# Varying a nanobody against an FG-GAP repeat protein

Target, an FG-GAP repeat protein from Prevotellaceae: MYRKRLLSFIPLILMGSTCHAQQFRLEKKTDSLYILVLTTDSTRDEWRLPYPVYRFCTGDVNGDGSTDAIVGVVKRTRFYKDMGHRLFIFKNKRGYVRPLWMGSKLGGILQDFRFTDGKVRSLEATADGKYVVAEYSWLSFGLSFERFLCKEVGRNKAIKIFNR

Starting nanobody, numbered sequentially: QVQLVETGGGLVQPGGSLRLSCTASGFPISDSPMYWVRQAPGKGLEWLSGIGPFFDFTSYARSVKGRFTISRDNAKNTLYLQMNSLQPDDTAVYFCVKGDHGGYSPRPLLYWGQGTQVTVSS

All structures and binding outcomes here come from a computational model assessing predicted interfaces, not from measurement.

## Trial 1: F55L/F57I

Does F55L/F57I bind less well than the starting design, our first incumbent?

Prediction: No, about as well. In CDR2, Leu55 keeps phenylalanine's contact with target Pro99, while Ile57 keeps target Leu100 but loses Phe141. Neither ring seems essential in this design.

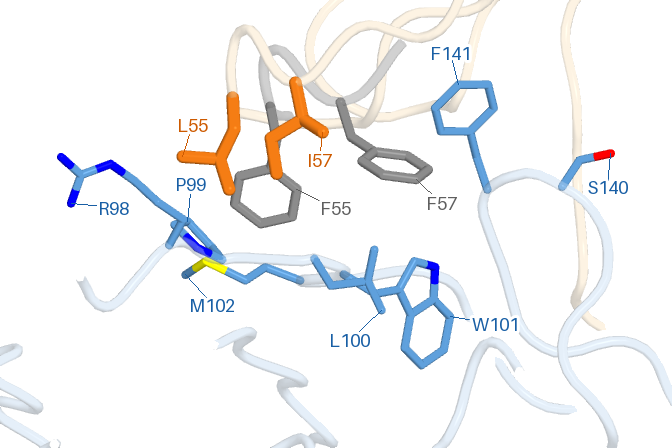
F55L/F57I near target Pro99, Leu100 and Phe141, with old side chains gray, new ones orange and target residues blue. In every panel, a dashed line is a polar contact in that particular model; the text follows the consensus of the predictions, so the two can differ.

## Trial 2: Y104R

Does binding get worse or better with Y104R?

Prediction: Worse, most likely. CDR3's Tyr104 lies against target Gly107, Glu124, Val132, Phe145 and Phe148, hydrogen-bonding to Glu124 and the Gly108 backbone. Arginine cannot be placed reliably; its charge probably cannot replace a ring among these largely nonpolar neighbors.

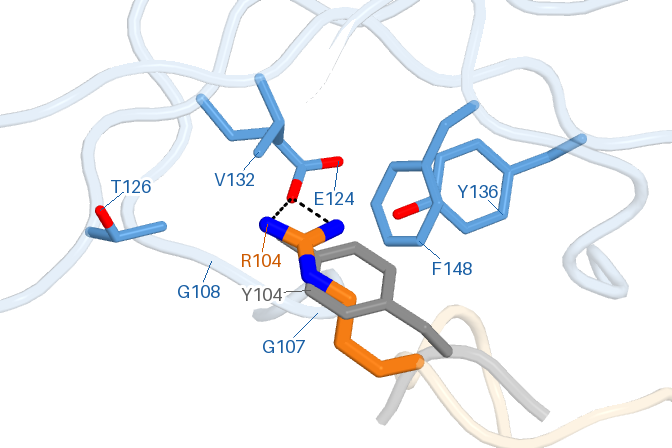
Y104R near target Glu124, Val132 and Phe148.

## Trial 3: G103M/P106Q

Would G103M/P106Q be worth keeping?

Prediction: No, binding declines. In CDR3, Gly103 grazes target Gly107 and Phe145, and the Pro106 backbone hydrogen-bonds to target Ser144. Both replacements have uncertain placements. Losing flexible glycine or rigid proline might distort the loop.

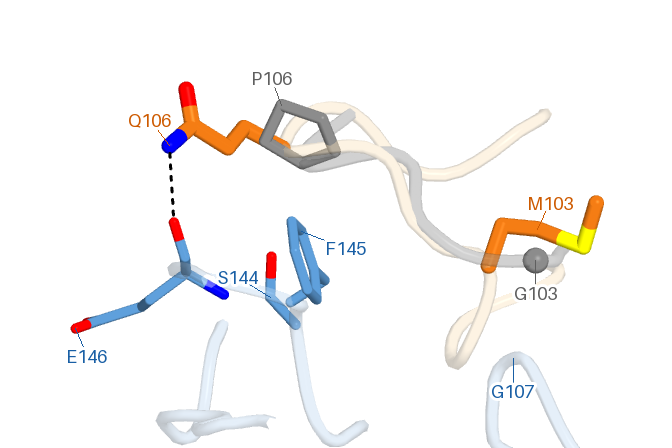
G103M/P106Q near target Gly107, Ser144 and Phe145.

## Trial 4: S105R

Does S105R give the target a stronger partner?

Prediction: Yes, far stronger, and it becomes the incumbent. CDR3's Ser105 only brushes target Ser144 and Phe145, whereas Arg105 hydrogen-bonds to Phe145, backbone to backbone. Binder Tyr35 gains a bond to the target backbone at Ser140, and binder His101 at Leu139 and Ser140, while binder Pro106 loses its bond to target Ser144. Arginine may help by resettling the loop along this target strand.

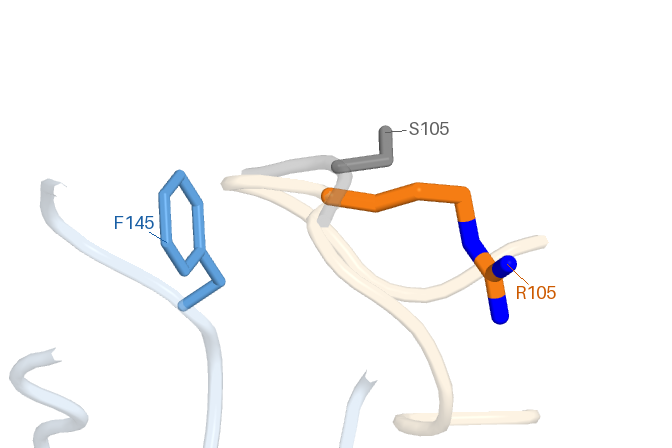
S105R beside target Phe145.

## Trial 5: G99A

What does G99A do to target engagement?

Prediction: Probably little, so the incumbent stays. Neither residue at this CDR3 position contacts the target consistently. Binder Tyr35 and His101 lose their recent bonds, but His101 now rests on target Leu139 and bonds to Ser144 and the Leu143 backbone, apparently an even trade.

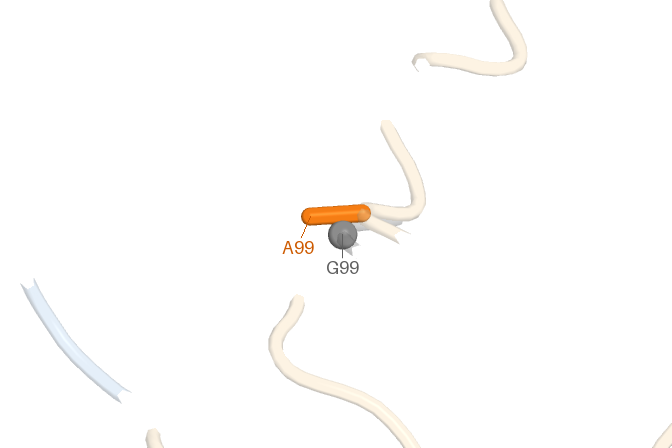
G99A, with no target residue close enough to draw.

## Trial 6: F54Y/H101F

Is F54Y/H101F harmful or helpful to the complex?

Prediction: Neither; roughly neutral. CDR2's Tyr54 retains target Pro99, Trp101 and Met102 and adds a hydrogen bond to the Met102 backbone. CDR3's Phe101 trades histidine's bonds for broader packing, including target Trp101, Leu139 and Phe141. The backbones of binder Gly103 and Pro106 also gain bonds, yet these additions bring no predicted advantage.

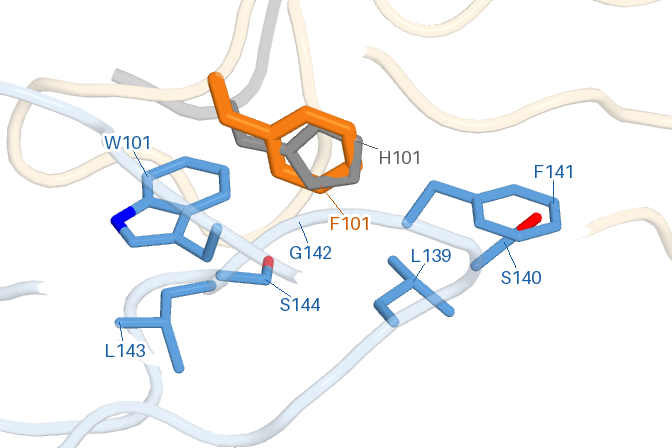
H101F near target Trp101, Leu139 and Phe141.

## Trial 7: F55G/G99A

Does F55G/G99A bind less well than the incumbent?

Prediction: No, it binds better, and both changes carry forward. Gly55 gives up phenylalanine's contacts with target Lys93, Arg98 and Pro99, but neighboring binder Asp56 gains a salt bridge to Arg98 and a backbone hydrogen bond to Lys93. Ala99 again makes no lasting contact, and binder Tyr35 and His101 lose their bonds to the target backbone. Since G99A alone is neutral, F55G probably drives the gain, perhaps by letting Asp56 reach an opposite charge.

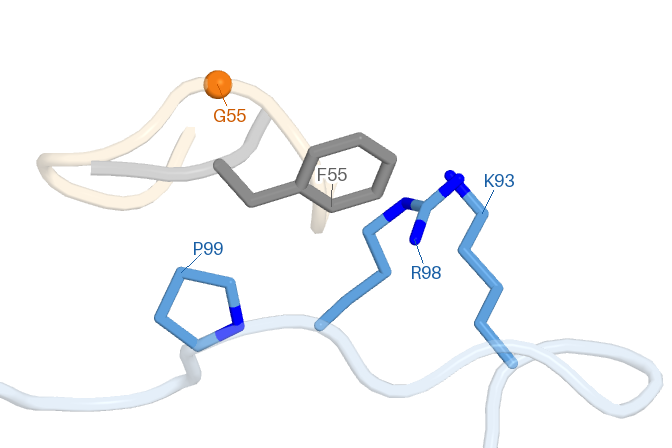
F55G near target Lys93, Arg98 and Pro99.

## Trial 8: G52N

Is binding worse or better with G52N?

Prediction: Better, most likely, making this the incumbent. CDR2's Gly52 scarcely reaches target Phe141. Asn52 sits against that ring and hydrogen-bonds to the target backbone at Pro99 and Leu100. A short amide seems well suited to this strand's available backbone groups.

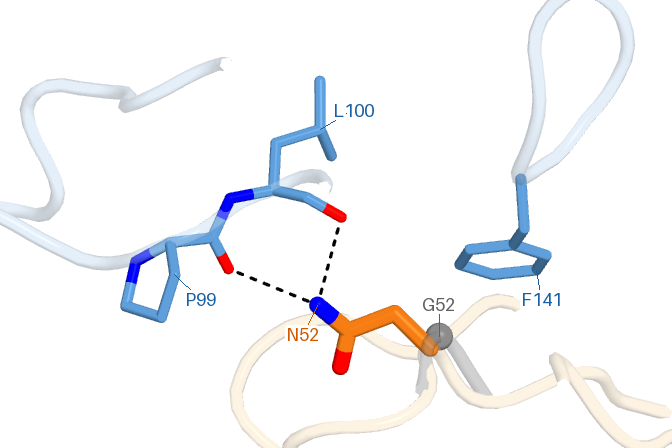
G52N near target Pro99, Leu100 and Phe141.

## Trial 9: S59E

Would S59E be worth adopting?

Prediction: Not especially; binding barely changes. Serine and glutamate both touch target Phe141 from CDR2, and the added charge finds no partner. Binder Phe54 picks up target Leu100 without evident benefit.

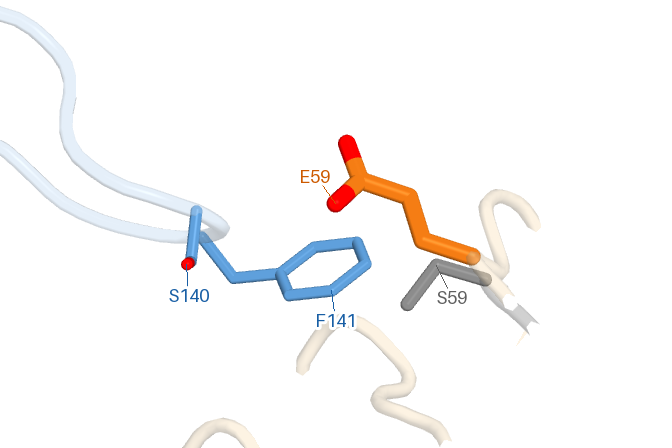
S59E near target Ser140 and Phe141.

## Trial 10: F54W/F57Y

Does F54W/F57Y make a stronger partner than the incumbent?

Prediction: No, a weaker one. Trp54 adds contact with target Leu100, but Tyr57 keeps only target Lys91 and Lys93, losing Arg98, Pro99 and Leu100. Binder Asn52 also loses its hydrogen bonds. Either larger ring could be displacing CDR2.

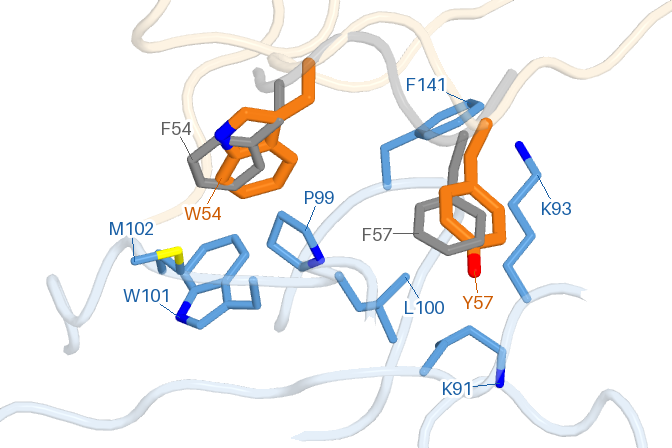
F54W/F57Y near target Lys91, Lys93, Pro99 and Leu100.

## Trial 11: Y104S

What is the consequence of Y104S for engagement?

Prediction: Probably far weaker engagement. Serine's placement is uncertain. It retains a hydroxyl but is presumably too short to cover target Val132, Phe145 and Phe148 while reaching Glu124, as tyrosine does.

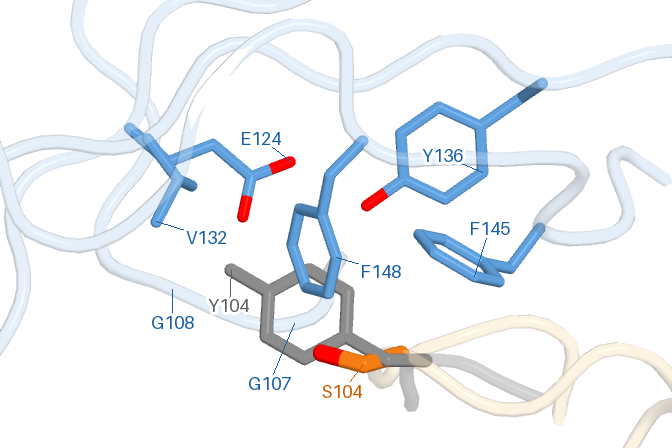
Y104S near target Glu124, Phe145 and Phe148.

## Trial 12: H101Y

Does H101Y harm or help the complex?

Prediction: Neither, on balance. His101 touches target Gly142 and hydrogen-bonds to Ser144. Tyr101 keeps Gly142 and instead lies against target Leu139 and Phe141, bonding to their backbones. Binder Asn52 loses its bond to target Leu100, possibly offsetting the gains.

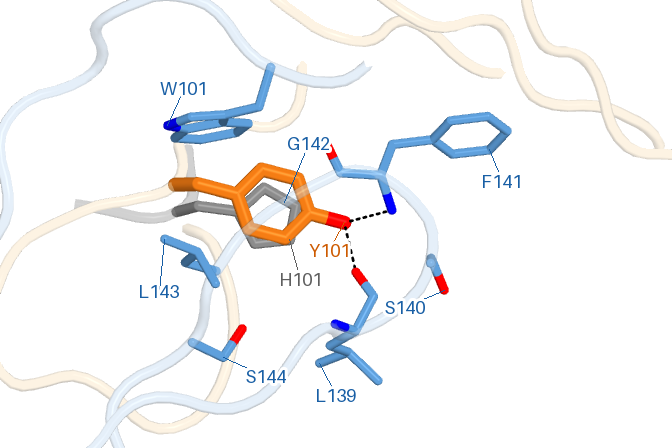
H101Y near target Leu139, Phe141 and Ser144.

## Trial 13: S59Y/G103D

Does S59Y/G103D bind less well than the incumbent?

Prediction: Yes, far less well. Tyr59 keeps target Phe141, Asp103 replaces glycine's glancing contacts with a salt bridge to target Lys105, and binder Pro28 gains target Phe79. These contacts do not explain the decline. CDR3 may need glycine here, though neither trial replacing it isolates that change.

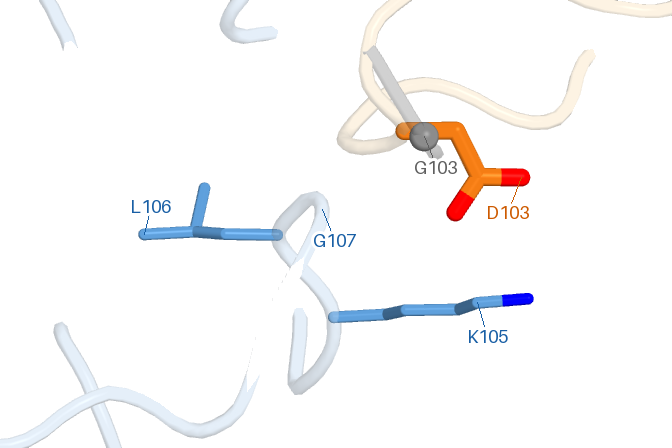
G103D near target Lys105, Leu106 and Gly107.

## Trial 14: P53Y

Does binding worsen or improve with P53Y?

Prediction: It most likely worsens. CDR2's Pro53 has no consistent target contact in the incumbent. Tyr53 reaches target Trp101 and bonds to the Met102 backbone, but binder Phe54 loses Trp101 and binder Asn52 loses its bond to target Leu100. Proline may serve by positioning its neighbors.

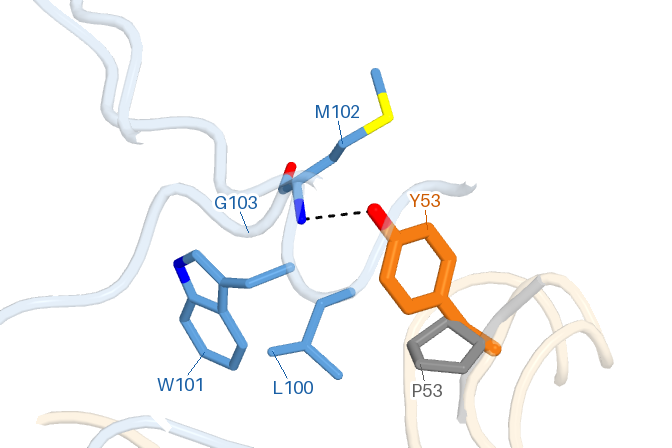
P53Y near target Leu100, Trp101 and Met102.

## Trial 15: I51V

Is I51V worth keeping for binding?

Prediction: Not especially; little changes. Both side chains merely skim target Phe141 from CDR2, so a small trim plausibly costs little. Binder Phe54 again gains target Leu100.

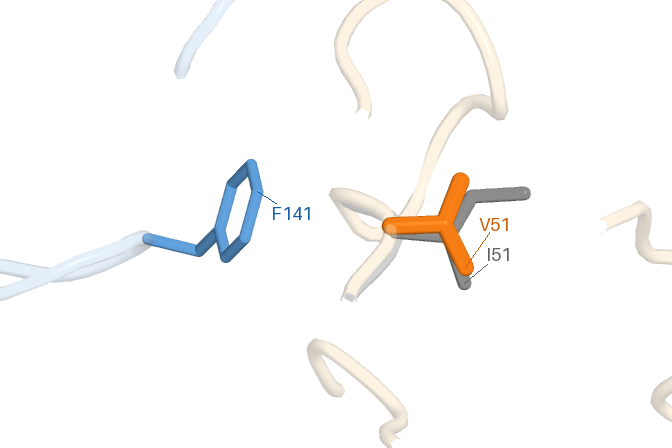
I51V beside target Phe141.

## Trial 16: G102N/Y104K

Does G102N/Y104K offer the target a stronger partner?

Prediction: No, a far weaker one. Gly102 only grazes target Lys105, whereas Tyr104 makes extensive contacts; neither CDR3 replacement is modelled with confidence. Losing tyrosine is the likely cause, given the earlier trials, but Asn102 may contribute.

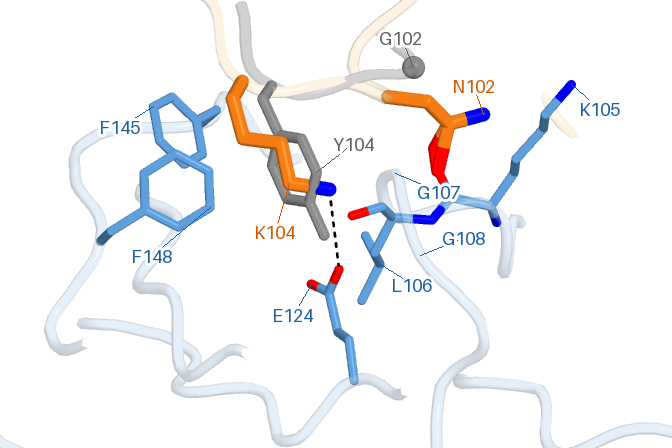
G102N/Y104K near target Lys105, Glu124 and Phe145.

## Trial 17: Y35W/D56G

How does Y35W/D56G affect engagement?

Prediction: It probably weakens it. CDR1's Trp35 keeps target Phe141 but loses Ser140. CDR2's Gly56 retains the backbone bond to target Lys93 but forfeits the Arg98 salt bridge. Binder Asn52 and Phe54 also lose target Phe141 and Trp101, respectively. Either change could be responsible.

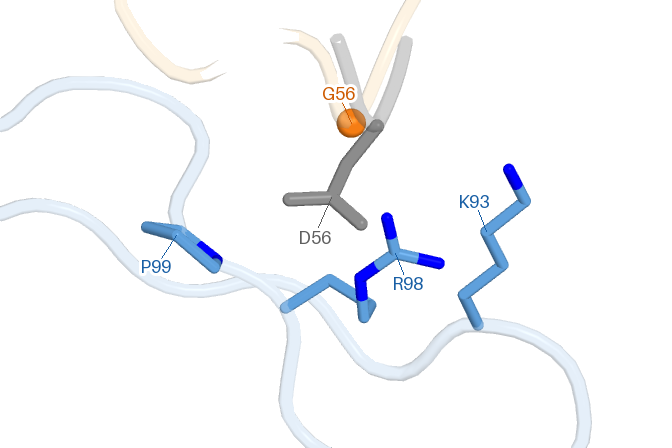
D56G near target Lys93, Arg98 and Pro99.

## What this target wants

The best design carries G52N/F55G/G99A/S105R and is predicted to bind far better than the start, with a confidently modelled interface.

Final sequence: QVQLVETGGGLVQPGGSLRLSCTASGFPISDSPMYWVRQAPGKGLEWLSGINPFGDFTSYARSVKGRFTISRDNAKNTLYLQMNSLQPDDTAVYFCVKADHGGYRPRPLLYWGQGTQVTVSS

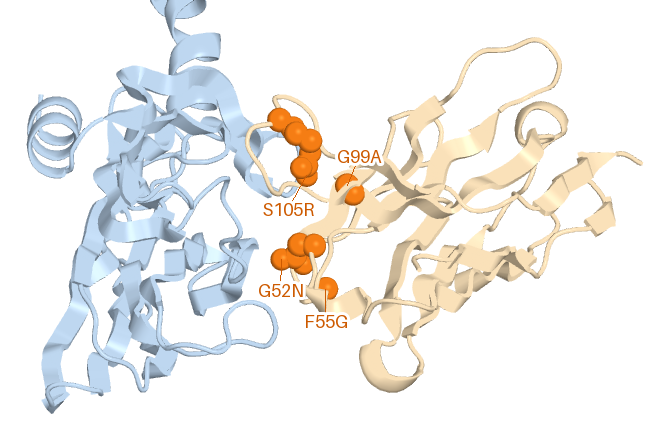
The final complex, with the target pale blue, the binder pale orange and side chains differing from the start as orange spheres.

In CDR3, the predictions favor Tyr104, whose ring and hydroxyl suit the nonpolar patch beside target Glu124, and Arg105, whose backbone pairs with target Phe145. In CDR2, they favor Asn52's amide against the target backbone and glycine at 55 beside an acidic Asp56 facing target Arg98. Binder Phe54 and Phe57 cover the strand around target Pro99, while binder Pro33 and Tyr35 meet target Phe141. Binder Asp31, never varied, pairs with target Arg78.

Binder positions 51, 59, 99 and 101 tolerate some variation. The predictions argue against replacing Tyr104 or adding bulk at Pro53 and, less certainly because the changes come paired, against replacing Gly103, removing Asp56's charge or enlarging the rings at 54 and 57 together. Added contacts alone do not assure better predicted binding.